# Refining a Minibinder against a Cyclin N-Terminal Domain

The target is a cyclin N-terminal domain-containing protein from Opisthokonta, and the sequence shown may be only one domain of it. Cyclins are best known as partners that activate cyclin-dependent kinases.

Target sequence: MNHSPSSHRLRSFLSLSIPDTFTVDRICRCIYRGQLSLYTIFTAKHIYDKALQRINFDETLKHHRKLVENHYLVFISCVIIASKVYMDLSYTNISWTEICHFPVVHLNRTERLVLRIIDYDVIVPFPILEQISISYGCSRKHQKKNEERCGVFRRFFSRILSPFMCMS

Starting binder, a minibinder of 81 residues: MKLKFTSKEYSKKYKKLAIPSIKALVALQNGENSEELFDKAKEFIKELKKFIKENPKDNAVLALSLYYQLKKALKEQEAKR

Modelled complex:
Amino acid sequence: MNHSPSSHRLRSFLSLSIPDTFTVDRICRCIYRGQLSLYTIFTAKHIYDKALQRINFDETLKHHRKLVENHYLVFISCVIIASKVYMDLSYTNISWTEICHFPVVHLNRTERLVLRIIDYDVIVPFPILEQISISYGCSRKHQKKNEERCGVFRRFFSRILSPFMCMS
Amino acid sequence: MKLKFTSKEYSKKYKKLAIPSIKALVALQNGENSEELFDKAKEFIKELKKFIKENPKDNAVLALSLYYQLKKALKEQEAKR
Repeated sequence: MNHSPSSHRLRSFLSLSIPDTFTVDRICRCIYRGQLSLYTIFTAKHIYDKALQRINFDETLKHHRKLVENHYLVFISCVIIASKVYMDLSYTNISWTEICHFPVVHLNRTERLVLRIIDYDVIVPFPILEQISISYGCSRKHQKKNEERCGVFRRFFSRILSPFMCMS
Repeated sequence: MKLKFTSKEYSKKYKKLAIPSIKALVALQNGENSEELFDKAKEFIKELKKFIKENPKDNAVLALSLYYQLKKALKEQEAKR
């Protein structure tokens, strides 16, 4: 199966934040090459949107506007961050150069900048991820498959964060 | 070229520190302010800093996040006392 409704759905999802179709296609290819789960991508997009919001509305951060002109580098850096948070095993940054065809020095630098921009707030509560999943159109079948690929960290976060969010 | 992952030993050590650190962070964010919790949070901040120092090249991202988030949450709870 060389393409599917989920491939179209992924492009539409990324296009909500990234206006350039060429860049969206590059990111999709990275997602396939890296065999990344949807939950990693949902997390990455949440981090990406948070970084953009901070740059646009925080006066101390608006000098980073030039950074976000490289949508590909910034989004892939968000994917790298998300994978390190949620996957049981994550690729080394050297391996990411093979996935995204970008020099490791730029990936390392951009990763650190994104972290500082979002004040290291990389943990996304499960109710938020679930809402993104529903908006994306994930069925319970696909949701179960993605949970298995995310591993023990994602299941741990669900147990810890869901009661917290419900109490608010 | 083969894609390389972090080692299983690295990931195991990371999770052993991360899980209790997340529990402490959630407790602080929920407004818990016991002396035992503050002492544990300070210990985890120290251990997270050491872990980050020992693993700078792979960007121990969750550890780095927990380090800063725990420091912030602890400072906020101490300010309320």

Every structure and every outcome described here was computed; no laboratory measurement of binding stands behind them.

## The site

The target offers a mixed surface. One helical patch combines the oily side chains of I81 and L115 with the charged K84, E111 and R112. Beside it lie the loop D88 to T92 and a second loop containing D119, Y120 and V122. A further helix presents the aromatic residues F153, F156 and F157.

The binder meets this surface with four segments. Its N-terminal strand-like loop (L3 to T6) runs along target residues 89 to 92, helix 1 faces the phenylalanines, the loop at D58 and N59 reaches K84, E111 and R112, and helix 3 covers I81, L115 and Y120. Each variant below is compared with the reference, meaning the best design so far.

## F5P/T6I

Both edits fell in the N-terminal loop. In the reference, F5 packed against the target's L89, S90 and Y91, while T6 paired with S90 backbone to backbone. The variant was inferior by the score, so the reference stayed. P5 kept only L89. I6 held the backbone bond and added contact with K84. Losing the aromatic ring at position 5 is a likely contributor, though the two edits were not separated.

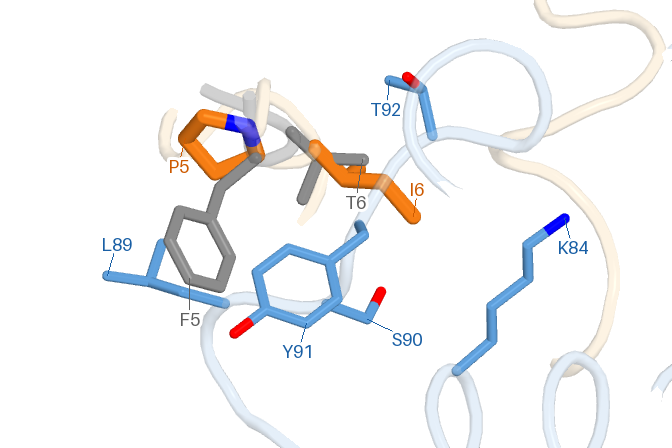
Close-up of F5P and T6I near target residues K84, L89, S90, Y91 and T92, with the old side chains gray, the new ones orange and the target's residues blue. Throughout, dashed lines are the polar contacts of just the one model drawn; the text counts only contacts that most of the models share.

## L3I/I19L/P56G/Y68H

L3 sat against target Y91, S95 and I99, I19 against F156, and Y68 against Y120; P56 had no steady contact. The score barely distinguished this variant from the reference, which was kept. I3 and H68 retained their predecessors' contacts, while L19 lost steady contact with F156. D58, itself unedited, gained a salt bridge with R112. The first three swaps that touch the target are mild in size or character, which probably explains why so little changed.

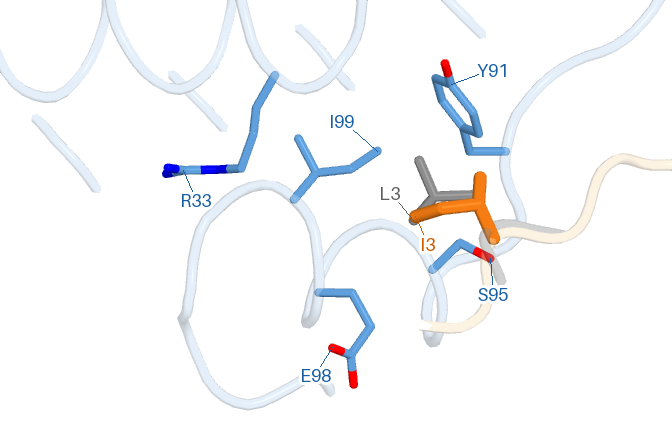
Close-up of L3I near target residues R33, Y91, S95, E98 and I99.

## S7P/L64K/Q69M

S7 made only slight contact with target L89. On helix 3, L64 packed against Y120, and the side chain of Q69 hydrogen-bonded to the backbone of D119. This variant was predicted to bind much more weakly, and the reference stood. The model did not place it reliably, so its new contacts cannot be read. One plausible factor is that methionine cannot replace glutamine's hydrogen bond, but three edits share the result.

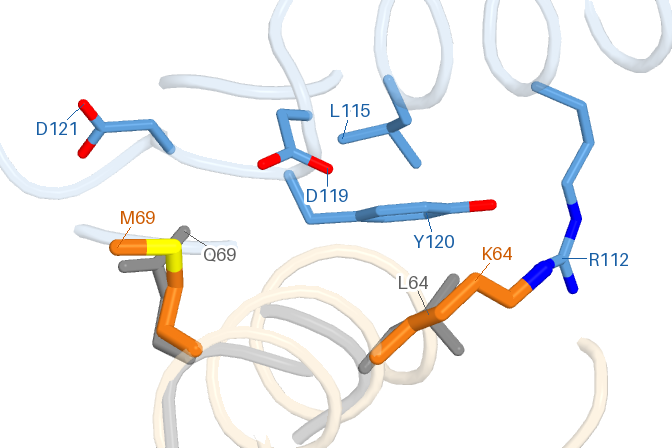
Close-up of L64K and Q69M, with the variant laid onto the earlier design's pose, near target residues R112, L115, D119, Y120 and D121.

## K8E/L66I/Q69E

K8 and L66 lay at the margins, near target L89 and I123 respectively, and Q69 again held the backbone of D119. The edits together were predicted to diminish binding, and the reference was retained. Here too the modelled pose was too uncertain to show new contacts. Glutamate at position 69 would bring negative charge close to the target's D119 and D121, a likely source of repulsion, but the other edits cannot be excluded.

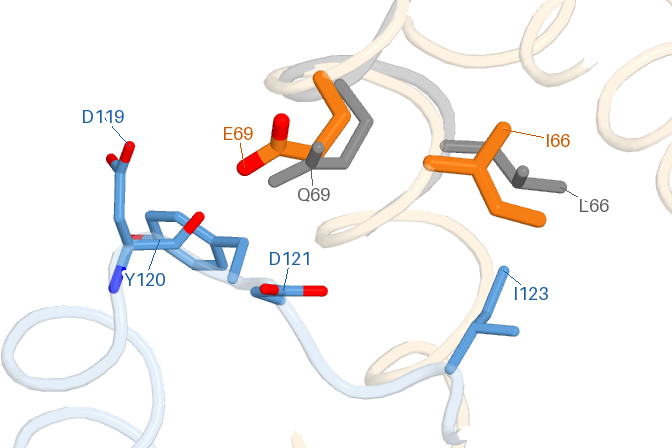
Close-up of L66I and Q69E, with the variant laid onto the earlier design's pose, near target residues D119, Y120, D121 and I123.

## K4E/T6I/Y68H

K4 bonded through its backbone to target T92 and S95, T6 to S90 in the same way, and Y68 packed on Y120. The result was level with the reference, which therefore carried on. E4 kept both backbone bonds, as expected where the side chain is not the part making them. I6 kept its bond and added T92, and H68 stayed on Y120. Some helix 1 contacts with F153 and F164 disappeared, with no visible cost in the score.

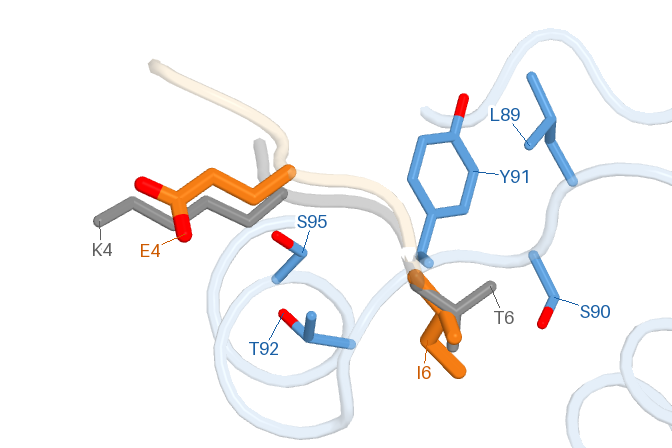
Close-up of K4E and T6I near target residues L89, S90, Y91, T92 and S95.

## L3I/K4F/D58Q

L3 packed on target Y91, S95 and I99; K4 used its backbone to hold T92 and S95; D58 made a backbone hydrogen bond to K84. A large predicted loss followed, leaving the reference in place. No trustworthy pose emerged for comparison. Glutamine lacks aspartate's negative charge, which suits a neighborhood containing K84 and R112, so D58Q may have contributed. K4F remains an equally open suspect.

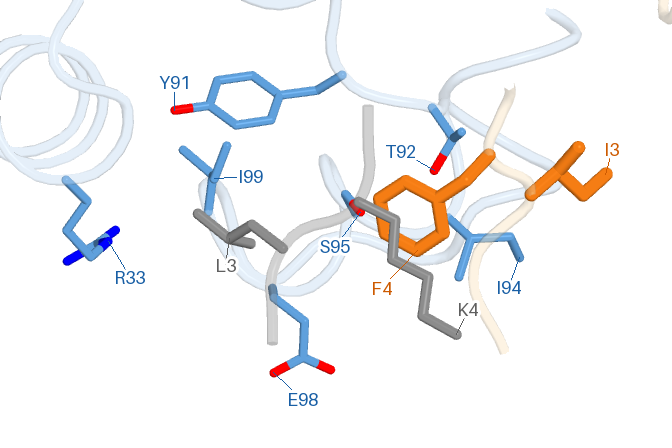
Close-up of L3I and K4F, with the variant laid onto the earlier design's pose, near target residues R33, Y91, T92, I94, S95, E98 and I99.

## F5W/K15H/V61E/L66N

F5 covered target L89, S90 and Y91. K15 formed a salt bridge with D88 and packed on V152 and F153, V61 sat among I81, K84 and L115, and L66 grazed I123. By the score the variant was far inferior, and the reference was unchanged. Its placement was unreliable, so the contacts are no guide. V61E probably hurt by putting a charge beside oily I81 and L115, yet four simultaneous edits prevent a firm assignment.

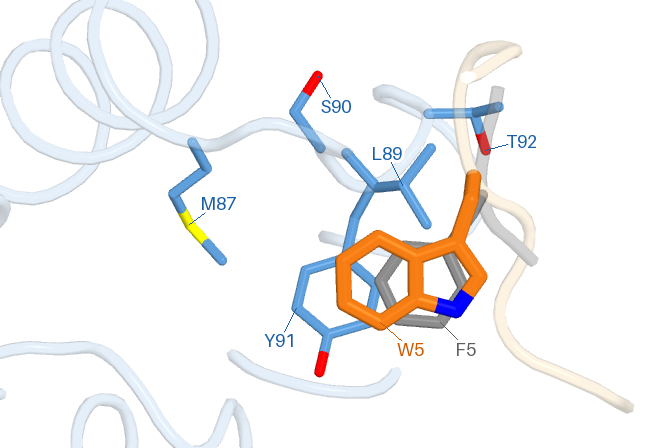
Close-up of F5W near target residues M87, L89, S90, Y91 and T92.

## F5V/V61W/L62A

F5 and V61 held the contacts just described, and L62 packed on target I123 and F157. Binding was again predicted to be much weaker, so the reference remained. The model gave no dependable view of the new interface. Alanine is much smaller than leucine and would leave less oily surface against F157, one possible reason among three edits.

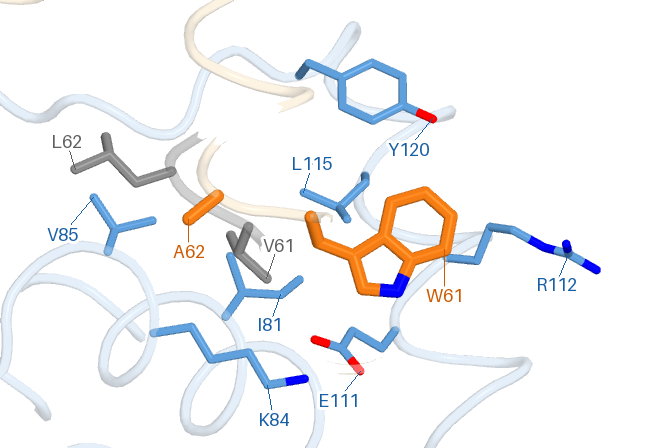
Close-up of V61W and L62A near target residues I81, K84, V85, E111, R112, L115 and Y120.

## K4T/I19S/N30F

K4 made its backbone bonds to target T92 and S95, I19 packed on F156, and N30 touched F164. The variant was predicted to bind more weakly than the reference, which stayed. T4 kept the backbone bonds and even added side-chain hydrogen bonds to T92 and S95. F30 still met F164, but S19 had no steady contact. Serine is small and polar, a poor match for F156; leucine at the same position had also lost steady contact without a drop, but it at least remained oily.

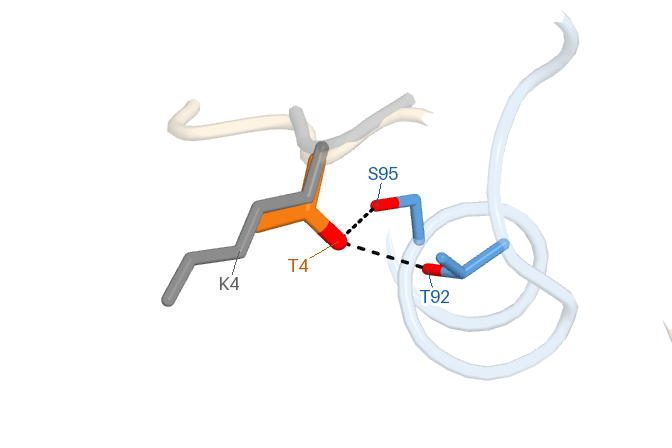
Close-up of K4T near target residues T92 and S95.

## K4E/T6H/Y68H

As before, K4 and T6 held the target's loop through their backbones, at T92 and S95 and at S90, and Y68 packed on Y120. This variant was superior by the score and became the new reference. E4 preserved its backbone bonds, H6 kept S90 and added T92, and H68 stayed on Y120. K23 also reached F156.

The K4E/T6I/Y68H variant differed only at position 6 and merely matched the same reference, so histidine was favored over isoleucine there. Both gained T92, so that contact does not explain the difference; histidine's polarity may suit S90 and T92 better.

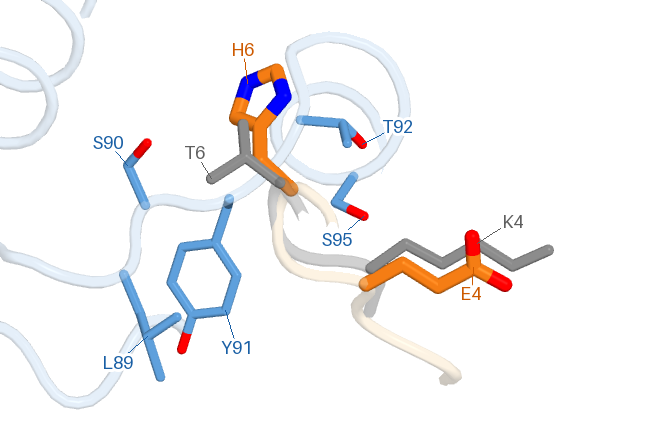
Close-up of K4E and T6H near target residues L89, S90, Y91, T92 and S95.

## Y14W/V61W

In the new reference, Y14 lightly touched target K84 and F153, and V61 packed on I81, K84, E111 and L115. The pair of edits brought a steep predicted loss, and the reference held. W14 gained a side-chain hydrogen bond to the backbone of K84. W61, however, left all four of V61's partners for N108 and R112, and N59 lost its bonds to K84 and N108. Tryptophan is probably too large for the space valine filled, although Y14W was not tested alone.

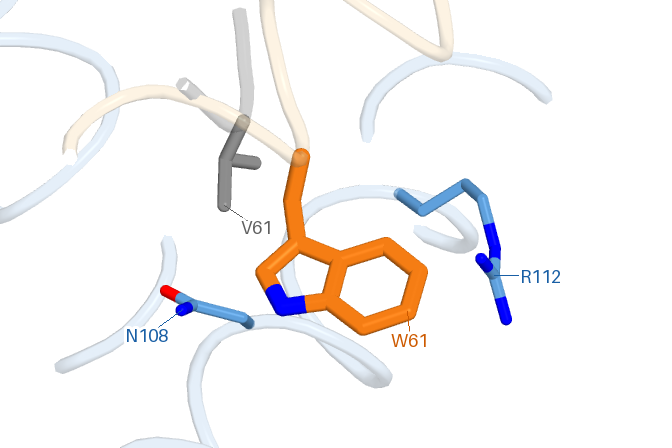
Close-up of V61W, with the old binder laid onto the new pose, near target residues N108 and R112.

## K23E/S65V

K23 packed on target F156. S65 hydrogen-bonded through its side chain to the backbone of Y120 and also touched V122. Together the edits were predicted to boost binding, and the variant became the reference. E23 still met F156. V65 gave up the hydrogen bond but packed on both Y120 and V122, and D58 formed a salt bridge with K84. An oily side chain facing V122 is a sensible match, though the gain cannot be divided between the two edits.

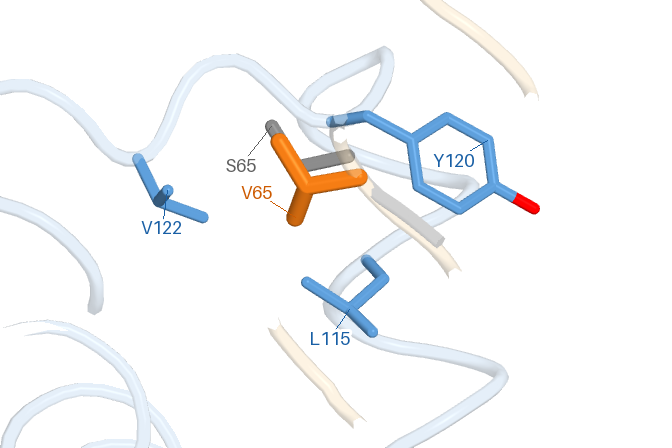
Close-up of S65V near target residues L115, Y120 and V122.

## H6I/K15R

H6 paired with target S90 by backbone and packed on S90 and T92; K15 packed on V152 and F153. The variant fell far behind the reference, which was kept. I6 retained the backbone bond but exchanged its packing on S90 for K84. R15 kept only V152. Nearby, D58 lost its salt bridge with K84, and N59 lost bonds to K84 and N108. Isoleucine's lack of polar groups may suit this stretch poorly, but the contacts alone do not account for so large a drop.

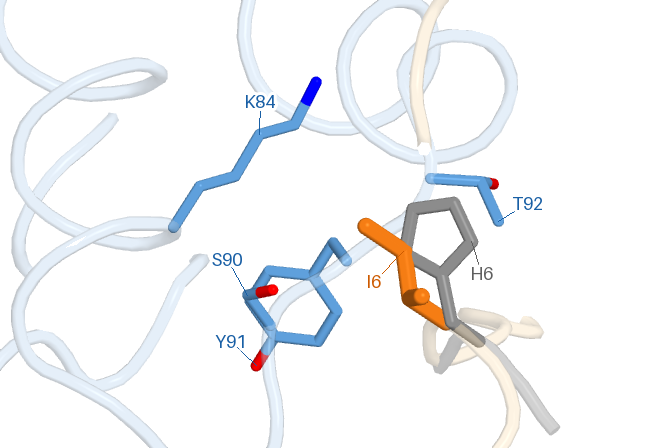
Close-up of H6I near target residues K84, S90, Y91 and T92.

## F5Y/S11R/K15R/I22L

F5 lay on target L89, S90 and Y91, S11 barely reached D88, K15 packed on V152 and F153, and I22 on F156 and F157. The combination was predicted to bind more tightly and replaced the reference. Y5 kept all three contacts, R11 packed on L89, and L22 added I160 to its two phenylalanines. R15 made only faint contact with D88 and V152. The extra oily contact at L22 is one likely benefit, but no single edit can claim the gain. K15R's presence here also shows that it need not be damaging.

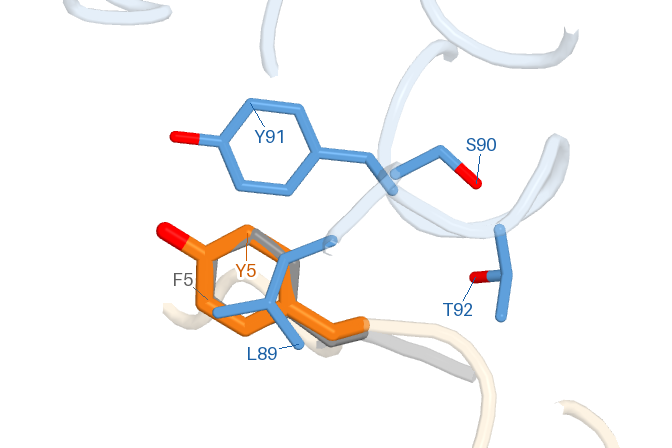
Close-up of F5Y near target residues L89, S90, Y91 and T92.

## R15A/E23K/H68Q/Q69Y

R15 touched target D88 and V152 faintly, E23 packed on F156, H68 hydrogen-bonded to Y120 and packed on it, and Q69 brushed D119, Y120 and D121. The score showed no meaningful change, so the reference stayed. A15 lost steady contact, K23 kept F156, and Q68 kept only the packing on Y120. Y69 hydrogen-bonded to the backbone of D119 and packed on Y120 and M165, while K72 lost its salt bridge with D119. Gains and losses may simply have balanced.

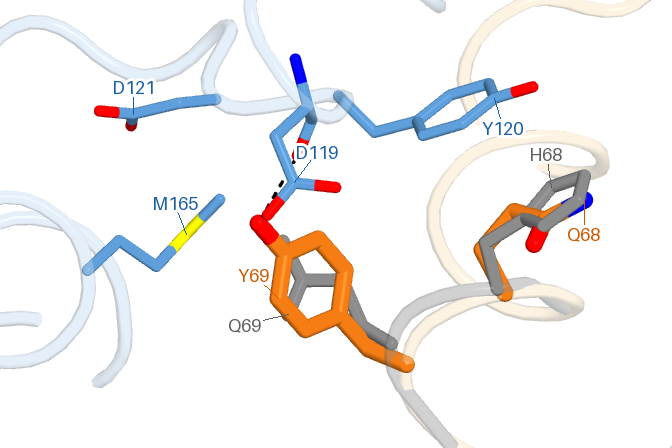
Close-up of H68Q and Q69Y near target residues D119, Y120, D121 and M165.

## The final design

Final binder: MKLEYHSKEYRKKYRKLAIPSLEALVALQNGENSEELFDKAKEFIKELKKFIKENPKDNAVLALVLYHQLKKALKEQEAKR

The best design overall was the F5Y/S11R/K15R/I22L variant, which also carries K4E, T6H, K23E, S65V and Y68H from earlier rounds. It was far superior to the starting design by the score, with a confidently predicted interface.

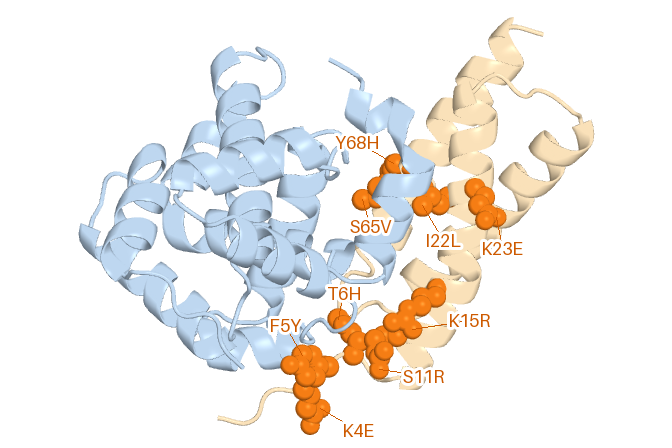
The whole final complex, with the target pale blue, the binder pale orange and the side chains that differ from the start shown as orange spheres.

## What this target wants from a binder

The predictions favor an N-terminal loop that pairs with the target's S90, T92 and S95 through its backbone. Position 5 should carry an aromatic ring over L89, S90 and Y91: phenylalanine and tyrosine both served, while proline and valine appeared only in weaker variants. Tryptophan remains unresolved, because it was tested beside V61E. Histidine is the best-supported choice at position 6. Position 4 accepts lysine or glutamate, since its key bonds come from the backbone.

On helix 1, oily residues at 19 and 22 suit F153, F156 and F157, and a small polar serine at 19 is best avoided. Position 23 tolerates either charge.

Keep D58 and N59 near K84, E111 and R112; the one variant that replaced D58 fell sharply, though in company. On helix 3, V61 deserves the most protection: every variant with glutamate or tryptophan there was much weaker, always alongside other edits. L62 is best kept oily and full-sized, valine at 65 fits V122, and histidine at 68 suits Y120. At 69, glutamine is a safe choice and tyrosine looks tolerable, whereas glutamate and methionine both appeared in weaker variants.